# An antibody Fv against a DUF1902 domain-containing protein

The surface covered by this Fv, on a DUF1902 domain-containing protein from Comamonadaceae, consisted mainly of β-strands and an acidic turn, bordered by helices. It offered carboxylates and exposed backbone for polar recognition, interspersed with small nonpolar patches. All structures and binding effects described here were computed rather than measured.

Target sequence: MVNVIRPNFNRTPPFVAEVVFDAESGMWVASCDALCVATEAPSYEAVISRFWEVAPEIAAANGISFDENSRVEFRHIEDANTRKAL

Starting Fv: VH: QVQLVQSGAEVKKPGASVKVSCKASGYTLWKSYIHWVRQAPGQGLEWMGRIFPGLGDPKYAPRLQDRVTMTRDTSTSTVYMELSSLRSEDTAVYYCASRYGNRSYWGQGTTVTVSS VL: DVVMTQSPLSLPVTLGQPASISCKSSQSVQNSDGIDILNWFQQRPGQSPRRLIYQVSKRSPGVPDRFSGSGSGTDFTLKISRVEAEDVGVYYCLQVGPDGSLFGQGTRLEIK

Predicted starting complex, target first:
């Protein structure tokens, strides 16, 4: 490997997706306001994968450009009660 | 402040359909499930289904899945529940409910009366 | 058929005394992580329901600490340590699963 790839968060800001655990349903939720997209899955890893699976289609339906080359910052948000639920 | 406001009361004949709306204000509709729950006069609560507005992919109670349709309109922050082939047993108050963070919110209820 | 069974269905209680409501599920309420997903709701007369307890034992914001939940697997209990006049209403358990949710029949709490 000739080059080390340094973190470079695209000159345009990445989309921000919030990831939270919904203790009432027992499901993980990933949502992105800028795309008007949200999805759910039974695990943290699954909801990230599900987000990439559905976001391009939903964003397109909302008139927003988004595909596999778009960048997303996933922010896991929790408090003590959410952590205890896990 | 977070609020769920439902459409007004409906009177329908057997065999008709009804479409109840639920408009969210004070939070982003697509971030949480919207559930629909009904309550017949003097009876308990019955879960009808849910929709995740950010995905638009609903899930329905098996007893109702042939007659219920849930949709959303993100531009107006509104979800809809449509129940077709109405029967007198569908006379009930219909609620939408949502969760945001660790808080739970319920609409004021929509009375649907099915009579001949 | 899958059901949630509450007992008792009618619960007259003297003010200041404890109350206990049982909820039994015909199926496990655990999610894929083995966490029991069982909620309790209160409906006061003429009002929309409100959530009291989520995930078996966690109180929703603003719910007094006289309300507590316990249980595991298929058997769950809601307790009110000292019943107050404002506690009159119907209490429902709710099981949440991947294929949907199920309410119990409700327990009507009245002051005798």

Residues are numbered sequentially along each chain, not by an antibody convention. In the starting model, heavy-chain Lys31, Arg50 and Arg99 formed salt bridges with target carboxylates, while CDR-H2 lay across the strands. The light chain gathered around the target's turn from Ala23 to Gly26. Each candidate was compared with the parent sequence, meaning the best design up to that point.

## Light-chain K58I

The substitution K58I in CDR-L2 was predicted to be beneficial. Lysine had only grazed target Asn81, Lys84 and Ala85, whereas isoleucine packed against Asn81. A compact, uncharged side chain may have suited this helical edge better than a flexible cation near another lysine. Light-chain Gln55 also gained contact with target Ala23, although heavy-chain Leu55 lost target Ile58. The candidate became the parent sequence.

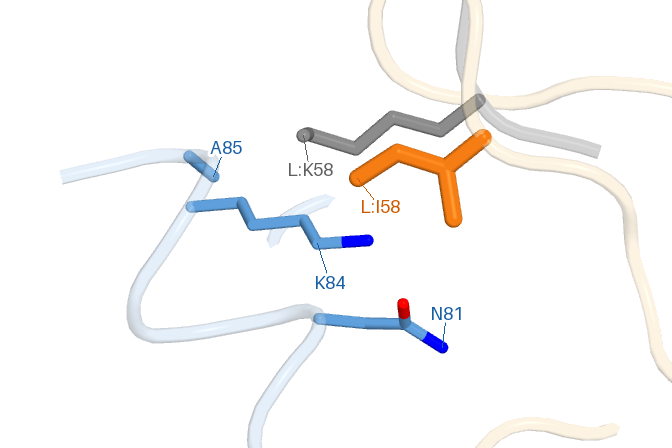
Light-chain K58I beside target Asn81, Lys84 and Ala85, with the old side chain in gray, the new one in orange and target residues in blue. Dashes in these pictures mark polar contacts in a single prediction; the text follows the consensus of the predictions, so the two can differ.

## Heavy-chain D57I

D57I in CDR-H2 was predicted to be neutral. The aspartate had no persistent partner in the parent sequence, and isoleucine merely brushed target Arg50, apparently burying too little surface to matter. Added packing from CDR-H1 onto target Met27, Ser31 and Ala38 brought no net advantage, and the aspartate stayed.

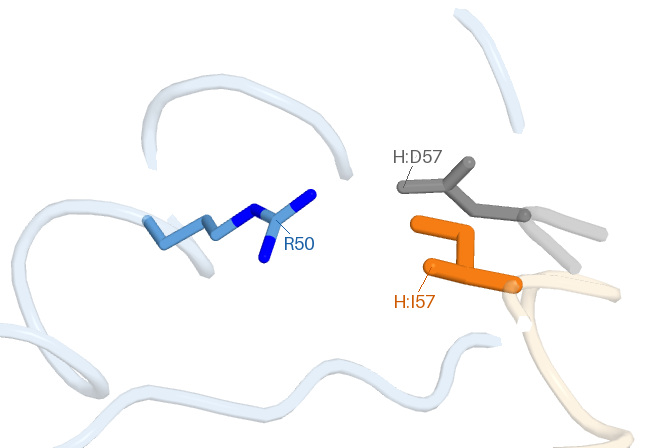
Heavy-chain D57I near target Arg50.

## Light-chain I37N

With I37N in CDR-L1, the candidate was inferior by the score. Isoleucine had rested on target Ser25 and Gly26, but the asparagine variant could not be placed reliably on the target, leaving its contacts unknown. An amide, which is costly to strip of water, was plausibly a poor replacement for a nonpolar cover over the turn. The substitution was dropped.

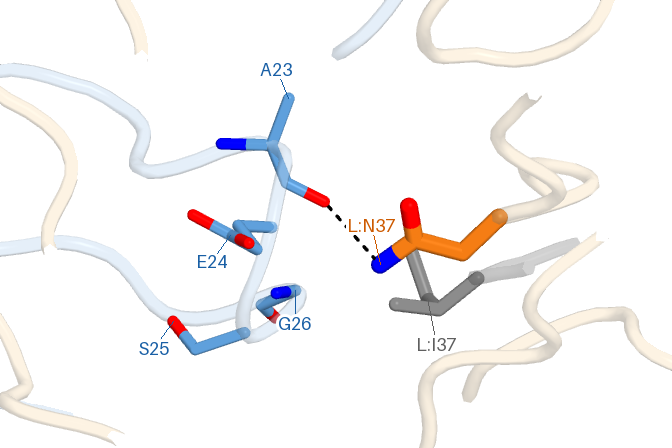
Light-chain I37N with target Ala23, Glu24, Ser25 and Gly26.

## Light-chain I35T

I35T, also in CDR-L1, was predicted to be deleterious. In the parent sequence this isoleucine lay against target Phe21. Threonine preserves β-branching but is smaller and more polar, so it may have weakened that hydrophobic contact, although no dependable model of the complex emerged to confirm this. Isoleucine was retained.

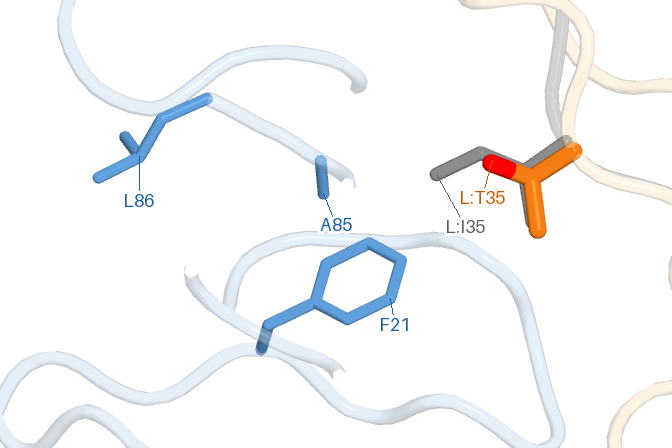
Light-chain I35T with target Phe21, Ala85 and Leu86.

## Light-chain V96P

V96P in CDR-L3 improved the modelled interface. Valine had made only glancing contact with target Glu24 and Ser25, while proline settled against Ser25. Its ring may have fitted the turn more closely or restrained the binder's loop.

Elsewhere, light-chain Ser32 gained a hydrogen bond to the backbone of target Pro42, and light-chain Asp33 gained one to target Trp28. Heavy-chain Leu55 recovered target Ile58, while light-chain Ile37 gave up target Ser25. V96P joined K58I in the parent sequence.

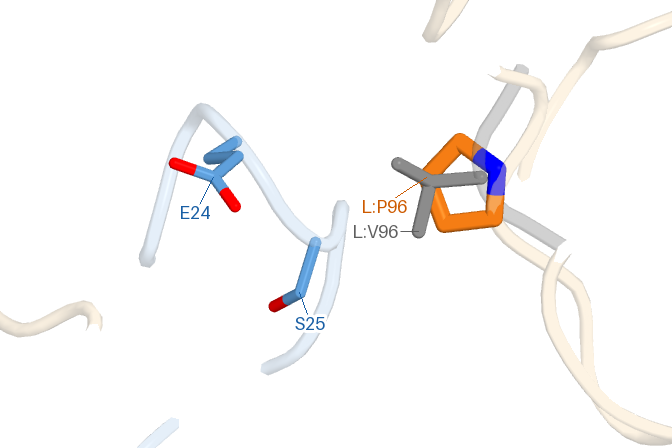
Light-chain V96P beside target Glu24 and Ser25.

## Light-chain I37Y

The CDR-L1 substitution I37Y was predicted to be strongly deleterious. Isoleucine had been packed against target Gly26, and with tyrosine no trustworthy binding arrangement was found. Because glycine lets a partner approach the backbone closely, there was probably little room for an aromatic ring. The parent sequence stood.

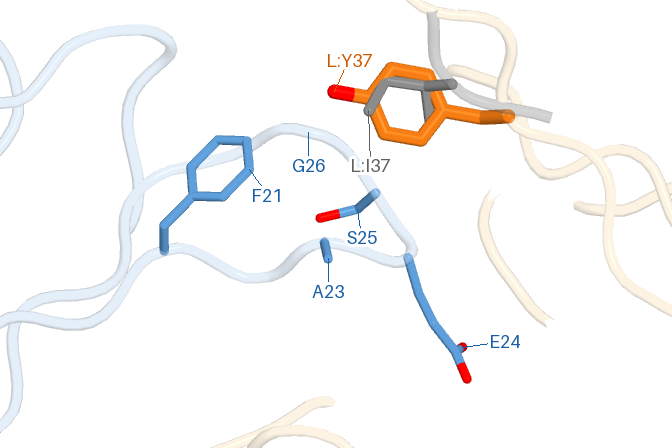
Light-chain I37Y with target Phe21 and the turn from Ala23 to Gly26.

## Heavy-chain W30F

W30F in CDR-H1 left the candidate level with the parent sequence by the score. Tryptophan had touched target Asp33 and Cys36; phenylalanine kept both and added Cys32, Val37 and Ala38. Heavy-chain Leu55 also reached target Thr39, but the salt bridge from heavy-chain Arg50 to target Glu40 disappeared. These changes may have offset each other, and the substitution was not adopted.

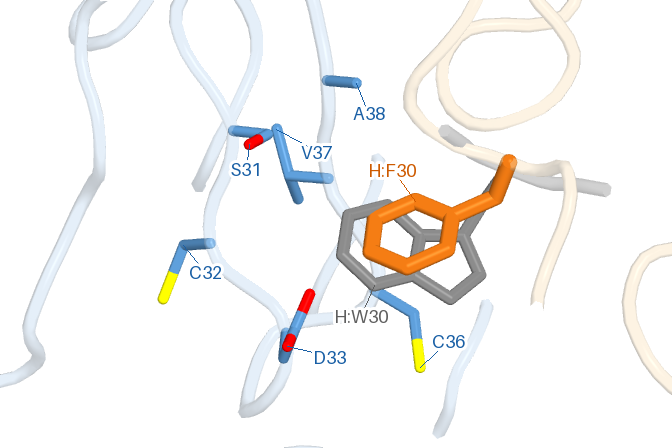
Heavy-chain W30F with target Ser31 to Asp33 and Cys36 to Ala38.

## Heavy-chain W30I

At the same position, W30I was predicted to be neutral. Isoleucine kept the contact with target Cys36 and exchanged Asp33 for Val37, while heavy-chain Leu55 again met target Thr39. The patch thus seemed to accept hydrophobic side chains of several shapes without requiring an aromatic ring. Tryptophan remained.

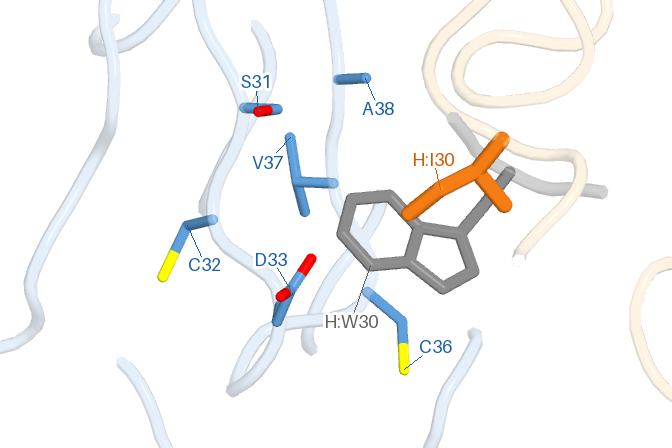
Heavy-chain W30I near target Cys32, Asp33, Cys36 and Val37.

## Light-chain I37L

Under I37L in CDR-L1, the modelled interface deteriorated sharply. Leucine touched target Ser25 as well as Gly26, and light-chain Pro98 gained target Met27. However, light-chain Asn39 lost its hydrogen bond to the backbone of target Glu24, and heavy-chain Arg50 lost its salt bridge to target Glu40.

Hydrophobicity alone was evidently insufficient. Together with the asparagine and tyrosine candidates, this suggested that the particular β-branched shape of isoleucine seated the turn for the surrounding polar contacts. Isoleucine was kept.

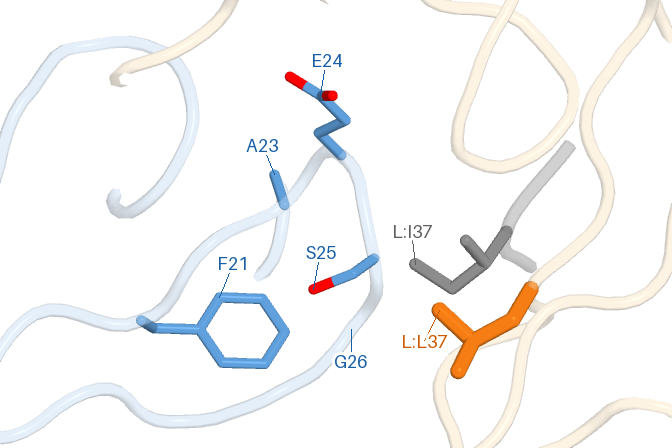
Light-chain I37L with target Phe21 and Ala23 to Gly26.

## Light-chain S32F

S32F in CDR-L1 made no appreciable difference by the score. Serine's hydrogen bond to the backbone of target Pro42 gave way to ring packing against Pro42 and Ser43. Light-chain Asn31 and Ile37 also added packing at the target's turn. The new contacts appeared to be worth about as much as the lost bond, and serine stayed.

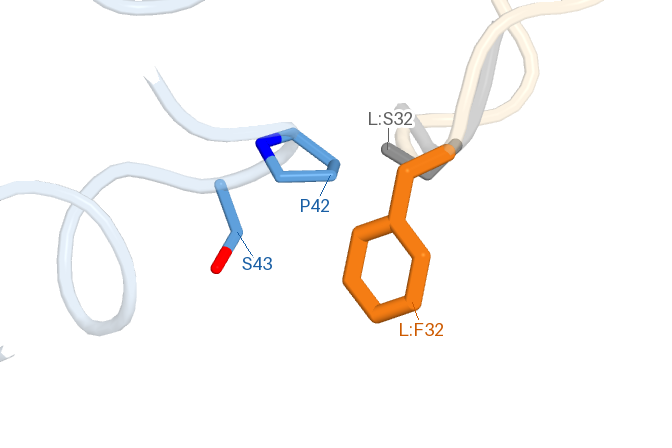
Light-chain S32F beside target Pro42 and Ser43.

## Heavy-chain Y33F

Removing a hydroxyl from CDR-H1 through Y33F was predicted to be neutral. Phenylalanine still lay against target Glu40 but could not donate tyrosine's hydrogen bond to it. That bond presumably contributed little net energy, as is common where water can satisfy a carboxylate instead. The parent sequence was unchanged.

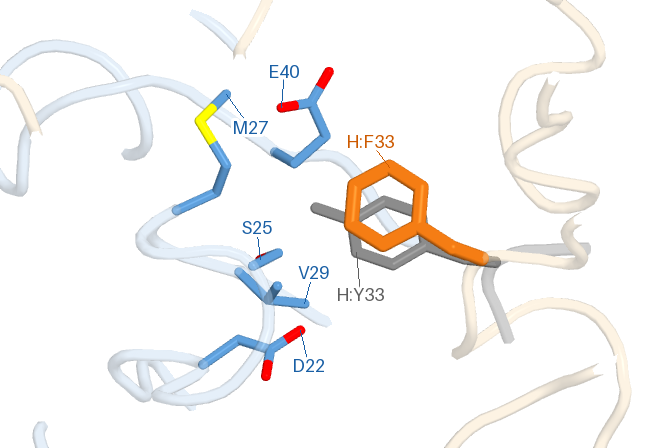
Heavy-chain Y33F among target Asp22, Ser25, Met27, Val29 and Glu40.

## Light-chain I58T

The candidate carrying I58T in CDR-L2 was about equal to the parent sequence by the score. Threonine only skimmed target Asn81, against which isoleucine had packed, so that packing seemed dispensable. The substitution was not carried forward.

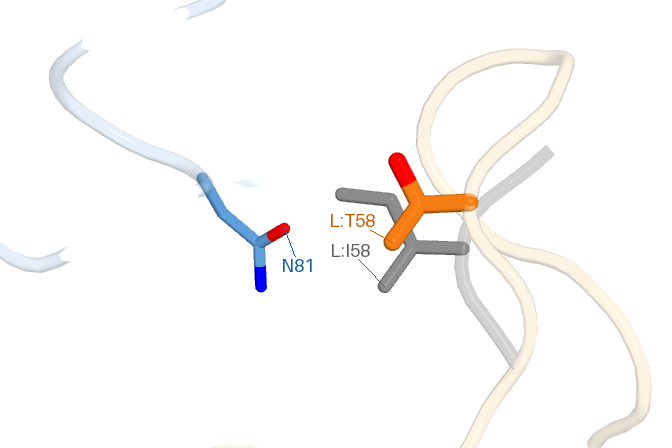
Light-chain I58T next to target Asn81.

## Light-chain I58H

I58H was predicted to be neutral as well. Histidine made faint contact with target Asn81, Lys84 and Ala85. Light-chain Gln55 gained packing and a backbone hydrogen bond at target Ala85, which light-chain Ile35 ceased to touch. Since isoleucine, threonine and histidine fared alike, the earlier gain may have come mainly from removing lysine. Isoleucine stayed in place.

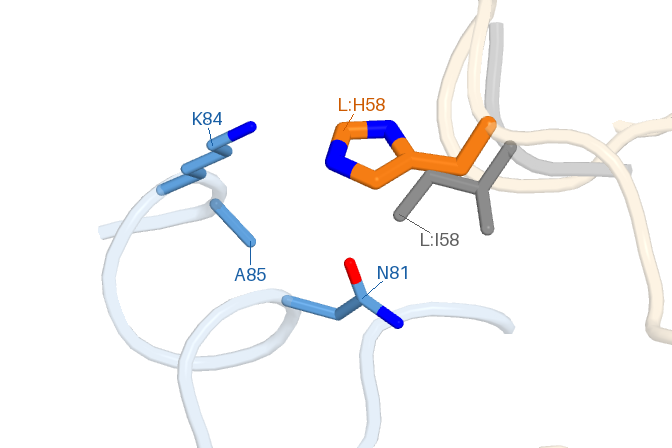
Light-chain I58H with target Asn81, Lys84 and Ala85.

## Heavy-chain F52M

With F52M in CDR-H2, the modelled interface improved greatly. Phenylalanine had covered target Ala38 and Thr39 in the parent sequence, and methionine extended this to Val29 and Glu40. A flexible, unbranched side chain probably followed the strand surface better than a rigid ring. Heavy-chain Leu55 meanwhile shifted from target Ile58 to Thr39. This candidate became the parent sequence.

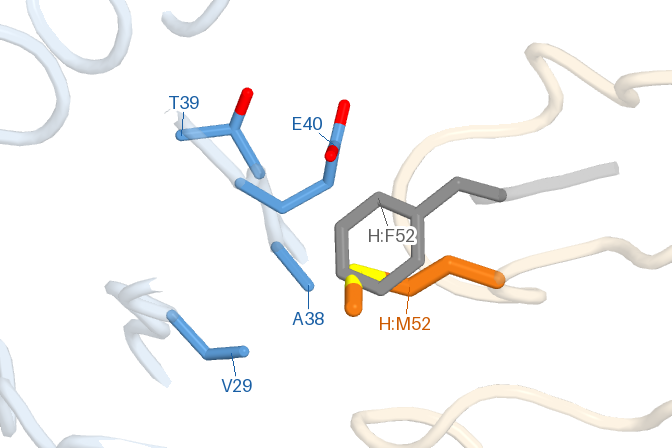
Heavy-chain F52M with target Val29, Ala38, Thr39 and Glu40.

## Heavy-chain G54A

G54A in CDR-H2 was markedly inferior by the score. Glycine had formed a main-chain hydrogen bond with the backbone of target Ala38; alanine lost it and touched Val37 instead. Heavy-chain Trp30, Tyr33 and Met52 also lost contact with target Asp33, Ser25 and Val29, respectively. The added methyl group likely held the loop away from the strand or altered its conformation. Glycine was retained.

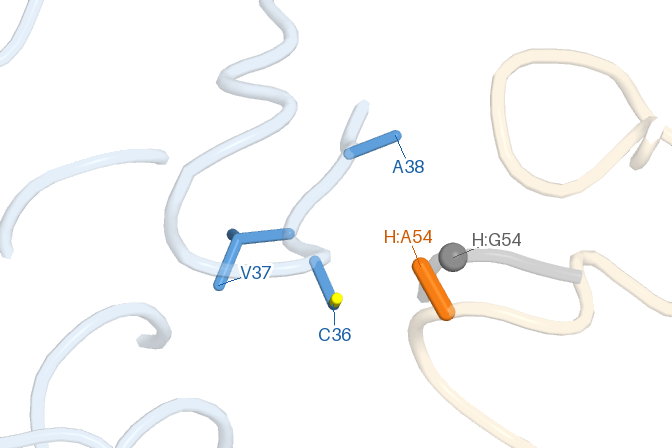
Heavy-chain G54A beside target Cys36, Val37 and Ala38.

## Light-chain K58I + V96P with heavy-chain F52M

The best design combined these three substitutions. It was far superior to the starting Fv by the score, and its interface was predicted with confidence.

Final Fv: VH: QVQLVQSGAEVKKPGASVKVSCKASGYTLWKSYIHWVRQAPGQGLEWMGRIMPGLGDPKYAPRLQDRVTMTRDTSTSTVYMELSSLRSEDTAVYYCASRYGNRSYWGQGTTVTVSS VL: DVVMTQSPLSLPVTLGQPASISCKSSQSVQNSDGIDILNWFQQRPGQSPRRLIYQVSIRSPGVPDRFSGSGSGTDFTLKISRVEAEDVGVYYCLQPGPDGSLFGQGTRLEIK

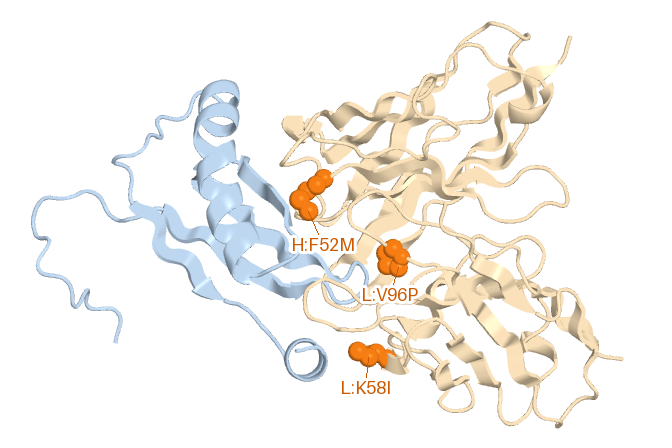
The whole final complex, with the target in pale blue, the binder in pale orange and the side chains that differ from the start as orange spheres.

## What the target asked of a binder

Along the target's strands, the predictions favored a flexible hydrophobic methionine at heavy-chain position 52 and glycine at 54, whose backbone bonded to target Ala38. At the acidic turn they favored light-chain Pro96 against target Ser25 and specifically isoleucine at light-chain 37 over target Gly26. Nearby, light-chain 35 did better as a nonpolar isoleucine than as a threonine.

Basic residues complemented the target's charge in the final model: heavy-chain Lys31 paired with target Glu18 and Asp33, heavy-chain Arg99 with target Asp22, and light-chain Arg51 with target Glu24. None was substituted, so their individual worth remained untested.

Heavy-chain position 30 accepted other hydrophobic residues, and heavy-chain 33 and 57 and light-chain 32 tolerated the replacements tried. The predictions disfavored lysine at light-chain 58, even a methyl side chain at heavy-chain 54, and polar, bulky or differently branched residues at light-chain 37. Extra packing did not rescue candidates that had lost hydrogen bonds to the backbone of target Glu24 or Ala38.